The target is an anti-sigma factor antagonist, or possibly one domain of it: MADNREAVGHGRLTVVRTETDDITVLGLDGEIDHQSVGGLTRALSPADTAAGRRVVVDLSQVTFMDSSGVNALIGAFHSTQTAQGWLRLVGARGAVLRTLQLVGLDTFVPFHPTLEDALAATDPDN

The starting design is a minibinder of 63 residues: MNKKEDKKIIIRLIFDLSFELIEFFGEIIKAKEKNDKKYDDIVIRFKYLLPVFFNLIDKLAKL

Predicted structure:
């Protein structure tokens, strides 16, 4: 099945959703702020709970993130924990990485340098 | 140098989070008044954000 990208908002943020081995991968490209974060929160929606138990968010192409992005990721973490899954972040760098570290998200959500690393990480009890 | 950049990020986060926390208070009050099933979820999300806000203030005070 060919995946088609769908732009959300004013094109500041592109969210590409793919599924692999019961893991939902969200590839993000652009800026995450109060005007663009809706595409991310929609992609993380509880309506996809069965497919969203195990979620990877790829931030490698994200150039900006404010508190709305932090809030969306915290909500996703809560949802995945409620579904007895997990949330993993990929490729955060620069000011985005510092933002996430300063808020302390790295203390309870695993960060990985690449998508391959996040997909290969060991699950304690699958 | 990194401290100066961190200071700018912290200040921006504190301002942005203050508006989000005010909005959360409003949502908590509305959800409680309407006996909304979302009340517990909103409170849990607020509980994650509030310590973040105070920790950022502590970090700023040390810079």
């Amino acid at each position: 099945m060919a995946d088609n990208r769908e732009a959300v908002g004013h094109g500041r943020l592109t969210v590409v959703r793919t599924e692999t081995d019961d893991i939902t991968v969200l590839g993000l490209d652009g800026e995450i702020d109060h005007q663009s974060v809706g595409g991310l929160t929609r992609a993380l929606s509880p309506a996809d709970t069965a497919a969203g138990r195990r979620v990877v968010v790829d931030l490698s192409q994200v150039t900006f993130m404010d508190s709305s992005g932090v809030n969306a990721l915290i909500g996703a973490f809560h949802s995945t924990q409620t579904a007895q899954g997990w949330l993993r972040l990929v490729g955060a760098r620069g000011a985005v990485l510092r933002t996430l570290q300063l808020v302390g998200l790295d203390t309870f959500v695993p960060f990985h340098p690449t998508l391959e690393d996040a997909l290969a990480a060991t699950d304690p009890d699958n | 140098m990194n401290k100066k950049e961190d200071k700018k990020i912290i200040i921006r986060l504190i301002f942005d989070l203050s508006f989000e926390l005010i909005e959360f208070f409003g949502e908590i009050i509305k959800a409680k008044e309407k006996n909304d099933k979302k009340y517990d979820d909103i409170v849990i999300r607020f509980k994650y954000l509030l310590p973040v806000f105070f920790n950022l203030i502590d970090k700023l005070a040390k810079l």

The site is a largely helical face of the target. One part runs from the loop at F64 to D66 into a helix bearing S67, N71, I74, G75 and H78, and another comprises R98, T99, L102 and V103. The binder lays two helices across it. On the first, I9, I10 and L13 meet the target around T99 and L102, while D16, L17 and E20 lie near its D66 and S67. The second runs from R45, at the target's N71, to K59, at its L102. All structures and binding changes described here are computed, with none measured in an experiment. Each design is made from the running best and compared with it.

The mutation D6->F, on the binder's first helix, is predicted to diminish binding sharply. The aspartate only grazes the target's R98 and L102, and the variant cannot be placed on the target with confidence. Losing a negative charge near R98, or adding a bulky ring there, may be responsible.

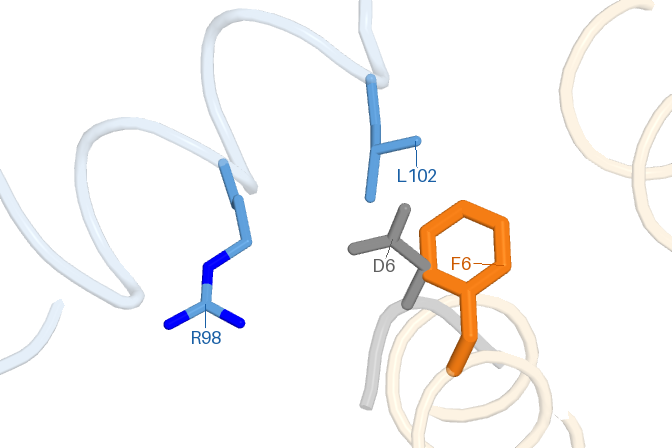
D6->F beside the target's R98 and L102, with the variant laid onto the earlier pose, the old side chain in gray, the new in orange and target residues in blue. These views use one predicted model apiece and draw its polar contacts as dashes; the text counts only contacts that most of the models share.

A design combining I9->M and L17->A is expected to be a weaker binder. In the first helix, I9 rests against the target's R98, T99 and L102, and L17 against its S67. The variant again has no reliable placement. A more flexible chain at 9 and a much shorter one at 17 could each loosen the helix, and their effects cannot be separated.

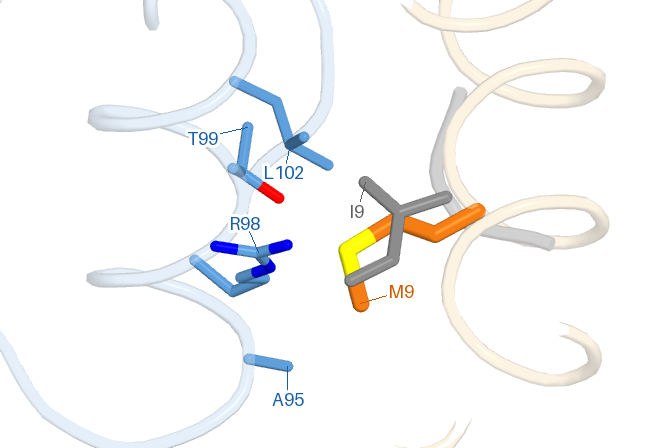
I9->M with the target's A95, R98, T99 and L102.

On the second helix, Y48->L is favored by the calculation and becomes the running best. The tyrosine lies against the target's I74, whereas the leucine reaches both I74 and H78. A compact aliphatic side chain seems to fit this stretch of the target's helix more comfortably than a large aromatic one.

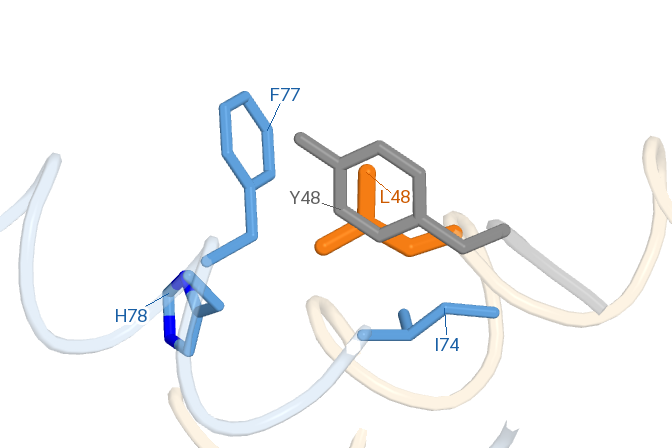
Y48->L with the target's I74, F77 and H78.

The pair I10->V and R45->E is inferior by the score. Both positions keep their partners, the target's L102 for residue 10 and its G75 and H78 for residue 45, but the binder's L56 loses contact with L102. The smaller valine may support the packing around L102 less well, although the charge reversal at 45 could equally be the cause.

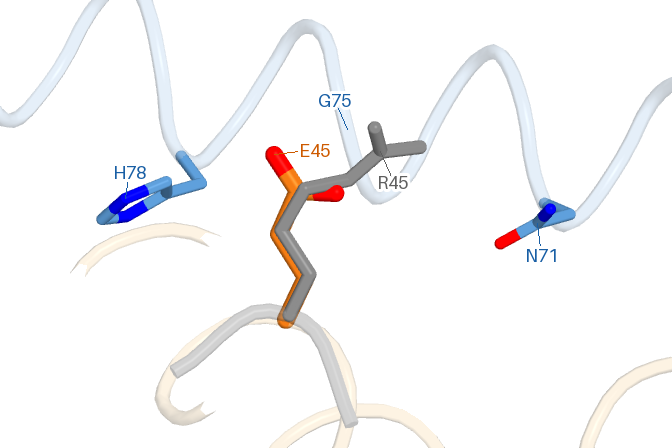
R45->E with the target's N71, G75 and H78.

With F24->L, predicted binding is essentially unchanged, and the phenylalanine is retained. It only brushes the target's N71, and the leucine makes no lasting contact, so this first-helix position appears to contribute little to the interface.

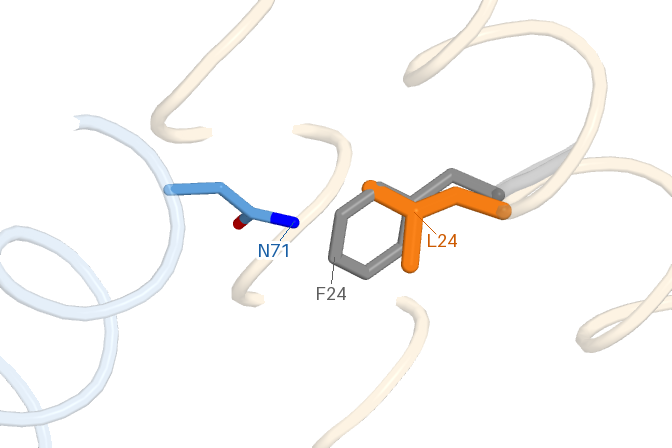
F24->L near the target's N71.

The design carrying L56->A is predicted to bind worse. This leucine, late in the second helix, sits against the target's L102 and V103, while alanine scarcely reaches L102. Elsewhere, the binder's V52 gains contact with the target's I74 and its N55 forms a hydrogen bond to the backbone of V103, but its I9 comes away from R98. These gains apparently do not replace a well-fitted hydrophobic side chain.

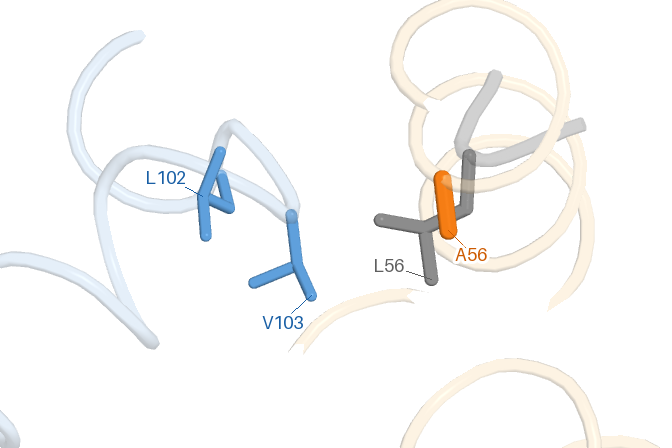
L56->A with the target's L102 and V103.

D16->E is predicted to boost binding and is carried forward. The aspartate, midway along the first helix, hardly touches the target's S67. With one more methylene, glutamate rests against that serine and forms a hydrogen bond to its backbone. The added reach seems to outweigh any repulsion from the target's nearby D66.

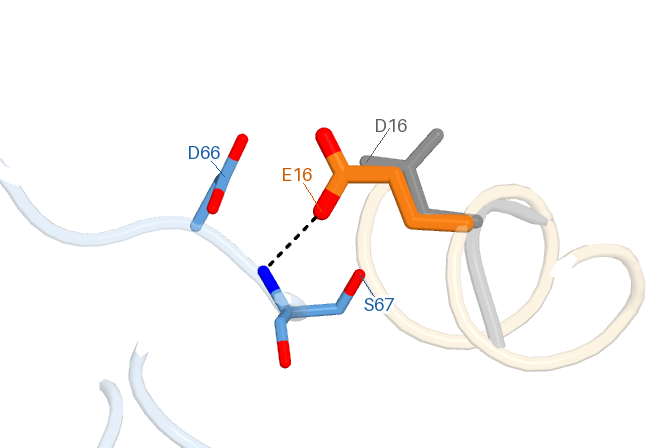
D16->E with the target's D66 and S67.

Together, P51->M and N55->H are superior by the score, and both enter the running best. Neither original residue holds a steady contact with the target, nor does the methionine. The histidine, however, lies against the target's V103 and forms a hydrogen bond to the backbone of L102. The binder's L49 and V52 also gain contact with the target's N71 and I74, respectively. Removing a proline may regularize the second helix, so the gain could come from either mutation or both.

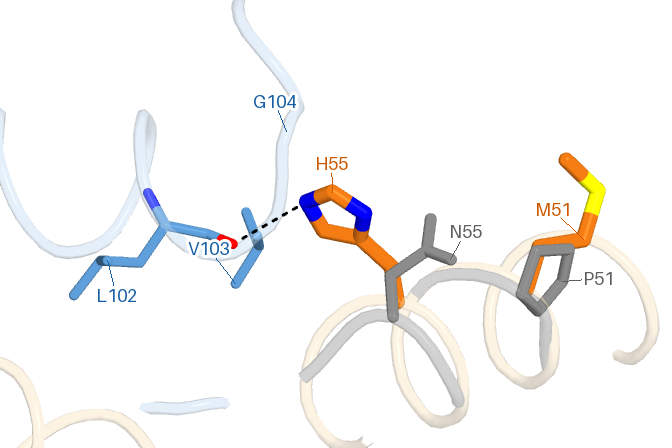
N55->H and P51->M with the target's L102, V103 and G104.

The calculation disfavors E16->A combined with R45->V. Alanine gives up the hydrogen bond to the target's S67 and most of the contact with it. Valine keeps the target's H78 but no longer reaches G75, and the binder's V52 parts from I74. Shortening either side chain could account for the result, which occurs even though the like charge next to the target's D66 is gone.

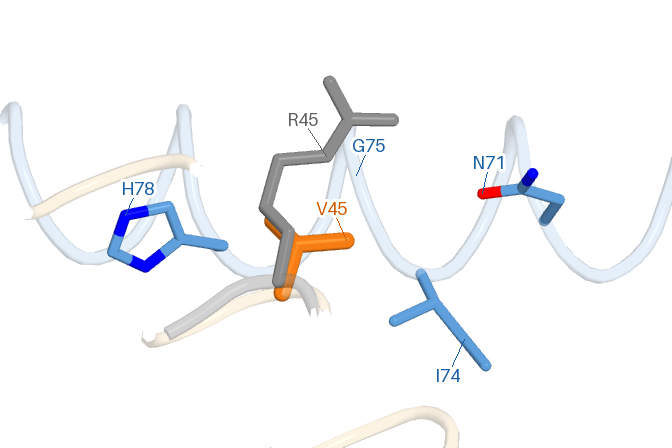
R45->V with the target's N71, I74, G75 and H78.

I44->V leaves predicted binding about level and is not adopted. Both residues contact the target's H78 from the second helix, which suggests that the extra carbon of isoleucine is dispensable.

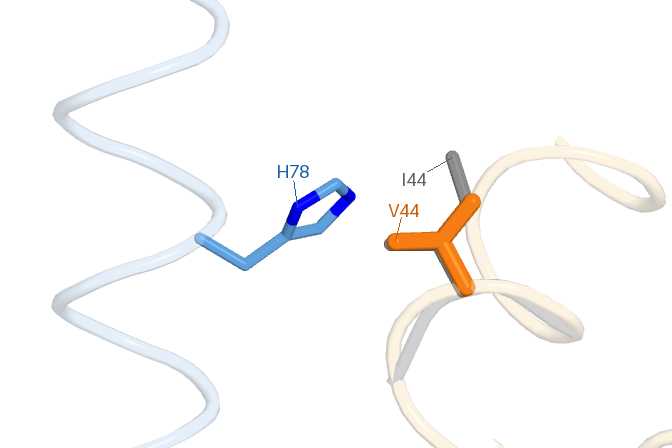
I44->V against the target's H78.

A design with E16->R and D41->E is expected to be a weaker binder. Although arginine might seem suited to the target's D66, it forms a hydrogen bond with H34 instead and abandons S67. On the second helix, D41 forms a hydrogen bond to the target's H78, which the longer glutamate only skims. Each mutation thus breaks a polar contact, and the loss cannot be assigned to one alone.

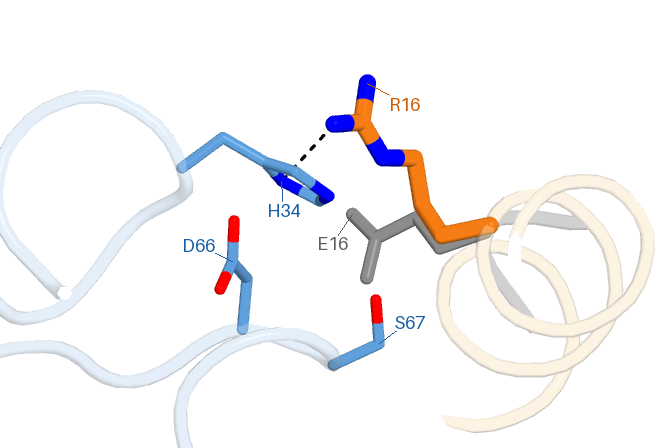
E16->R with the target's H34, D66 and S67.

L56->F is predicted to diminish binding. The ring keeps the target's L102 but loses V103, and contacts shift across the interface. The binder's I9, R12 and L13 gain the target's A95, the M65 backbone and L102, respectively, while its D6 leaves L102, L13 leaves S67 and L49 leaves N71. Since alanine is also disfavored here, the position appears to need a side chain of about leucine's size.

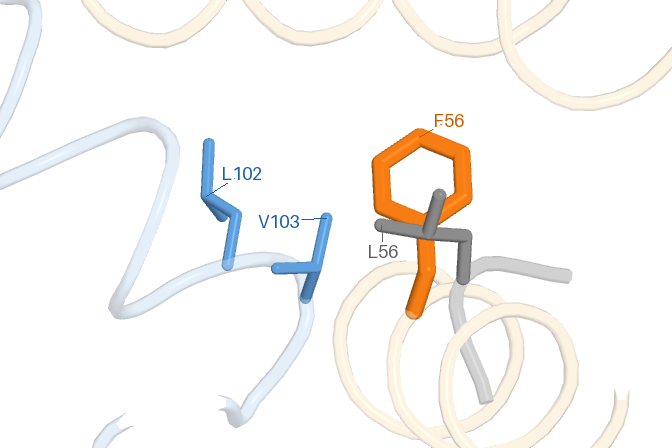
L56->F with the target's L102 and V103.

The L48->W design is inferior by the score. Tryptophan keeps the leucine's contact with the target's I74 and extends to F77 and F108, but the binder's V52 loses I74. A large ring may hold the neighboring turn of the helix away from the target, consistent with the earlier preference for leucine over tyrosine. Touching more of the target does not in itself improve the prediction.

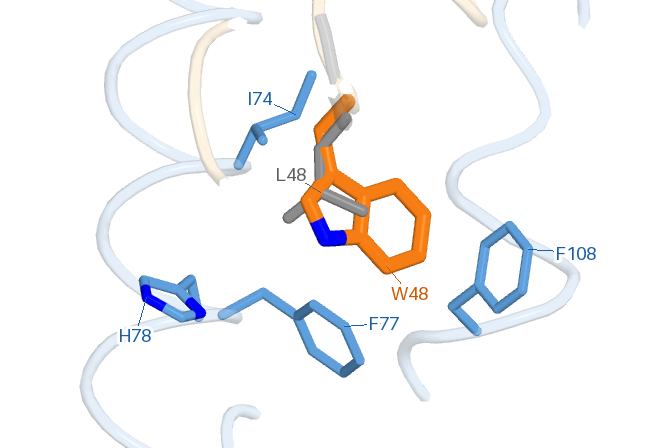
L48->W with the target's I74, F77, H78 and F108.

For R12->I, the calculation shows no clear preference, and arginine stays. It reaches from the first helix to the target's F64, whereas isoleucine has no persistent partner. That contact with the loop seems to carry little weight.

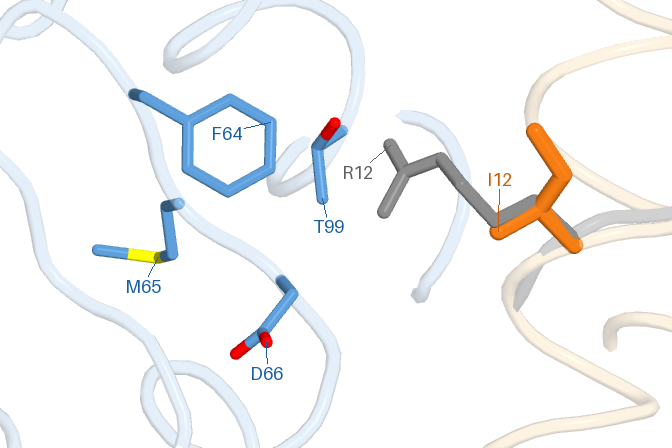
R12->I near the target's F64, M65, D66 and T99.

R45->Q is expected to bind about as well as the running best, which is kept. Arginine lies along the target's G75 and H78. Glutamine retains G75 and forms hydrogen bonds to N71, including its backbone, while the binder's V52 loses I74. The changes may offset each other, and a positive charge does not appear essential at 45.

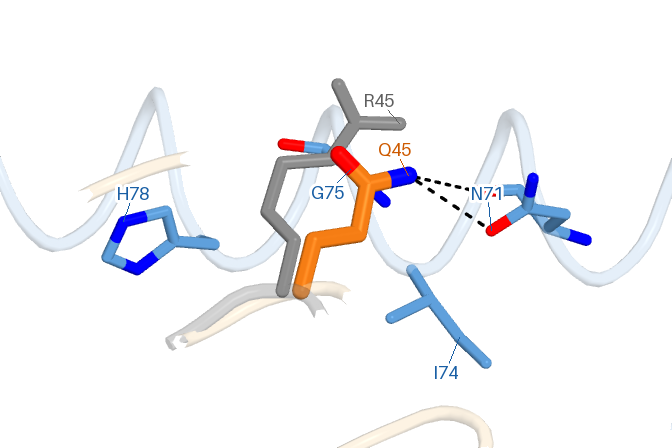
R45->Q with the target's N71, I74, G75 and H78.

I44->L is predicted to bind worse. Leucine meets the target's H78 just as isoleucine does, so the contacts do not explain the difference. Because valine is tolerated, branching at the beta carbon may matter here.

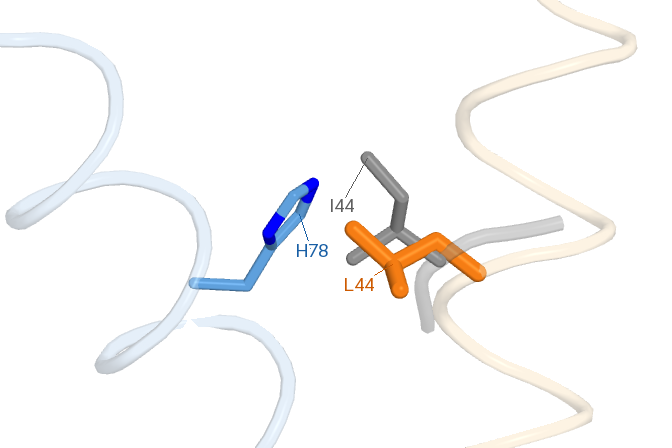
I44->L against the target's H78.

The combination of R12->Y and H55->I is disfavored by the calculation. Tyrosine trades the target's F64 for a glancing contact with D66. Isoleucine cannot make the histidine's hydrogen bond to the target's L102 backbone and only grazes L102 and V103. The binder's E20 gains a hydrogen bond to the target's H34, and its M51 reaches F108, without making up the difference. The earlier tolerance at position 12 points toward the loss of histidine, although tyrosine is not tested alone.

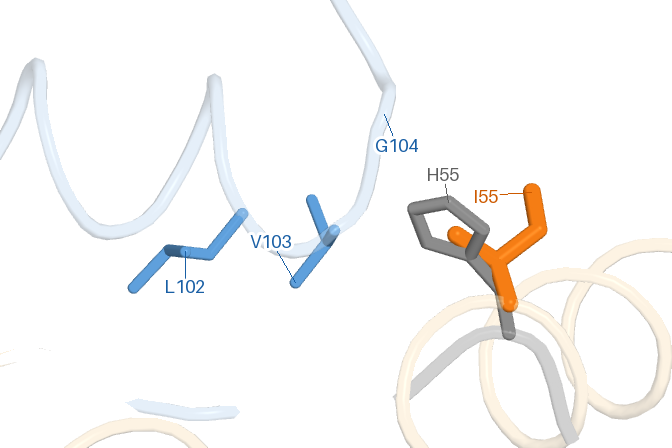
H55->I with the target's L102, V103 and G104.

With D41->L, the design is expected to be a weaker binder. Leucine loses the hydrogen bond to the target's H78 and scarcely touches that residue, although the binder's L48 gains contact with it. Taken with the glutamate variant, this suggests that a short hydrogen-bonding side chain suits the position.

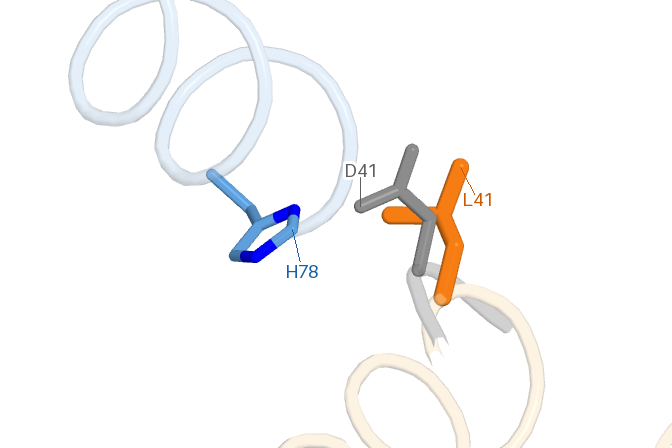
D41->L beside the target's H78.

The pair E20->I and V52->A is predicted to boost binding and becomes the running best. The glutamate forms hydrogen bonds to the target's S67, N71 and S68 backbone, whereas isoleucine simply rests against S67 and N71. Alanine largely gives up valine's contacts with the target's I74 and V103. Elsewhere, the backbone of the binder's L13 forms a hydrogen bond to S67, R45 forms one to N71, and L49 reaches I74. Burying less charge at 20 or removing bulk at 52 may let the helices settle better, but neither mutation is tested alone.

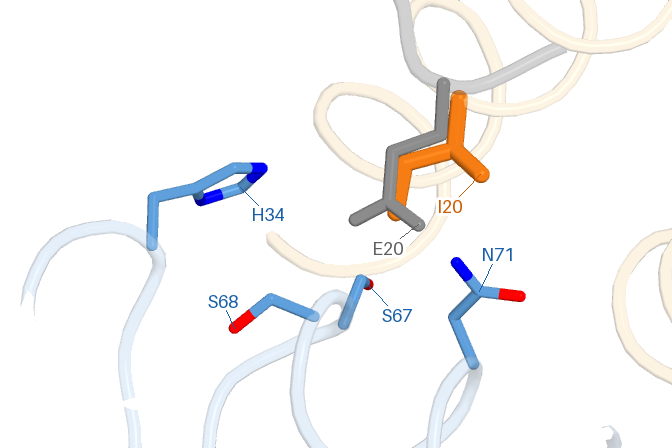
E20->I with the target's H34, S67, S68 and N71.

The best design overall carries D16->E, E20->I, Y48->L, P51->M, V52->A and N55->H. It has a confidently modelled interface and is predicted to bind far better than the starting design.

Its sequence is: MNKKEDKKIIIRLIFELSFILIEFFGEIIKAKEKNDKKYDDIVIRFKLLLMAFFHLIDKLAKL

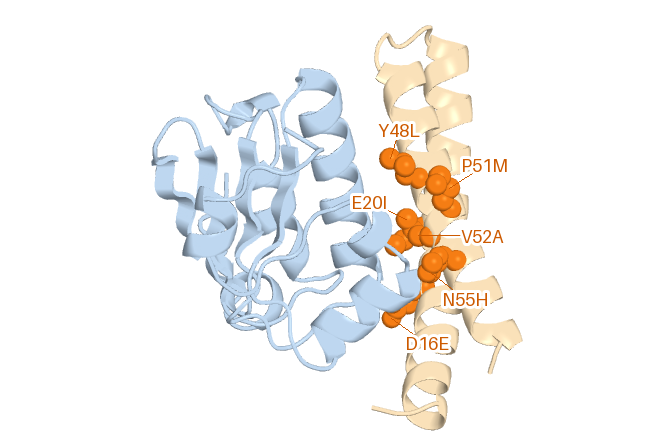
The whole final complex, with the target in pale blue, the binder in pale orange and side chains that differ from the start as orange spheres.

Against this target, the predictions favor closely fitted aliphatic side chains flanked by polar groups of suitable length. The binder's I9, I10, L13 and L56 gather around the target's T99, L102 and V103, and its L48 and L49 cover I74. Leucine is preferred at 48 and 56, and isoleucine or valine at 44. Among polar positions, the calculation favors aspartate at 6, which forms a salt bridge with the target's R98 in the final complex, glutamate at 16 for S67, aspartate at 41 for H78, and arginine or glutamine at 45 for N71 and G75. Methionine at 51 with histidine at 55, and isoleucine at 20 with alanine at 52, are supported only as pairs. Positions 12 and 24 appear more permissive. The changes to avoid, according to the predictions, are large aromatic rings at 6, 48 and 56, alanine at 56, leucine at 41 or 44, and probably any mutation at 16 that gives up the hold on the target's S67.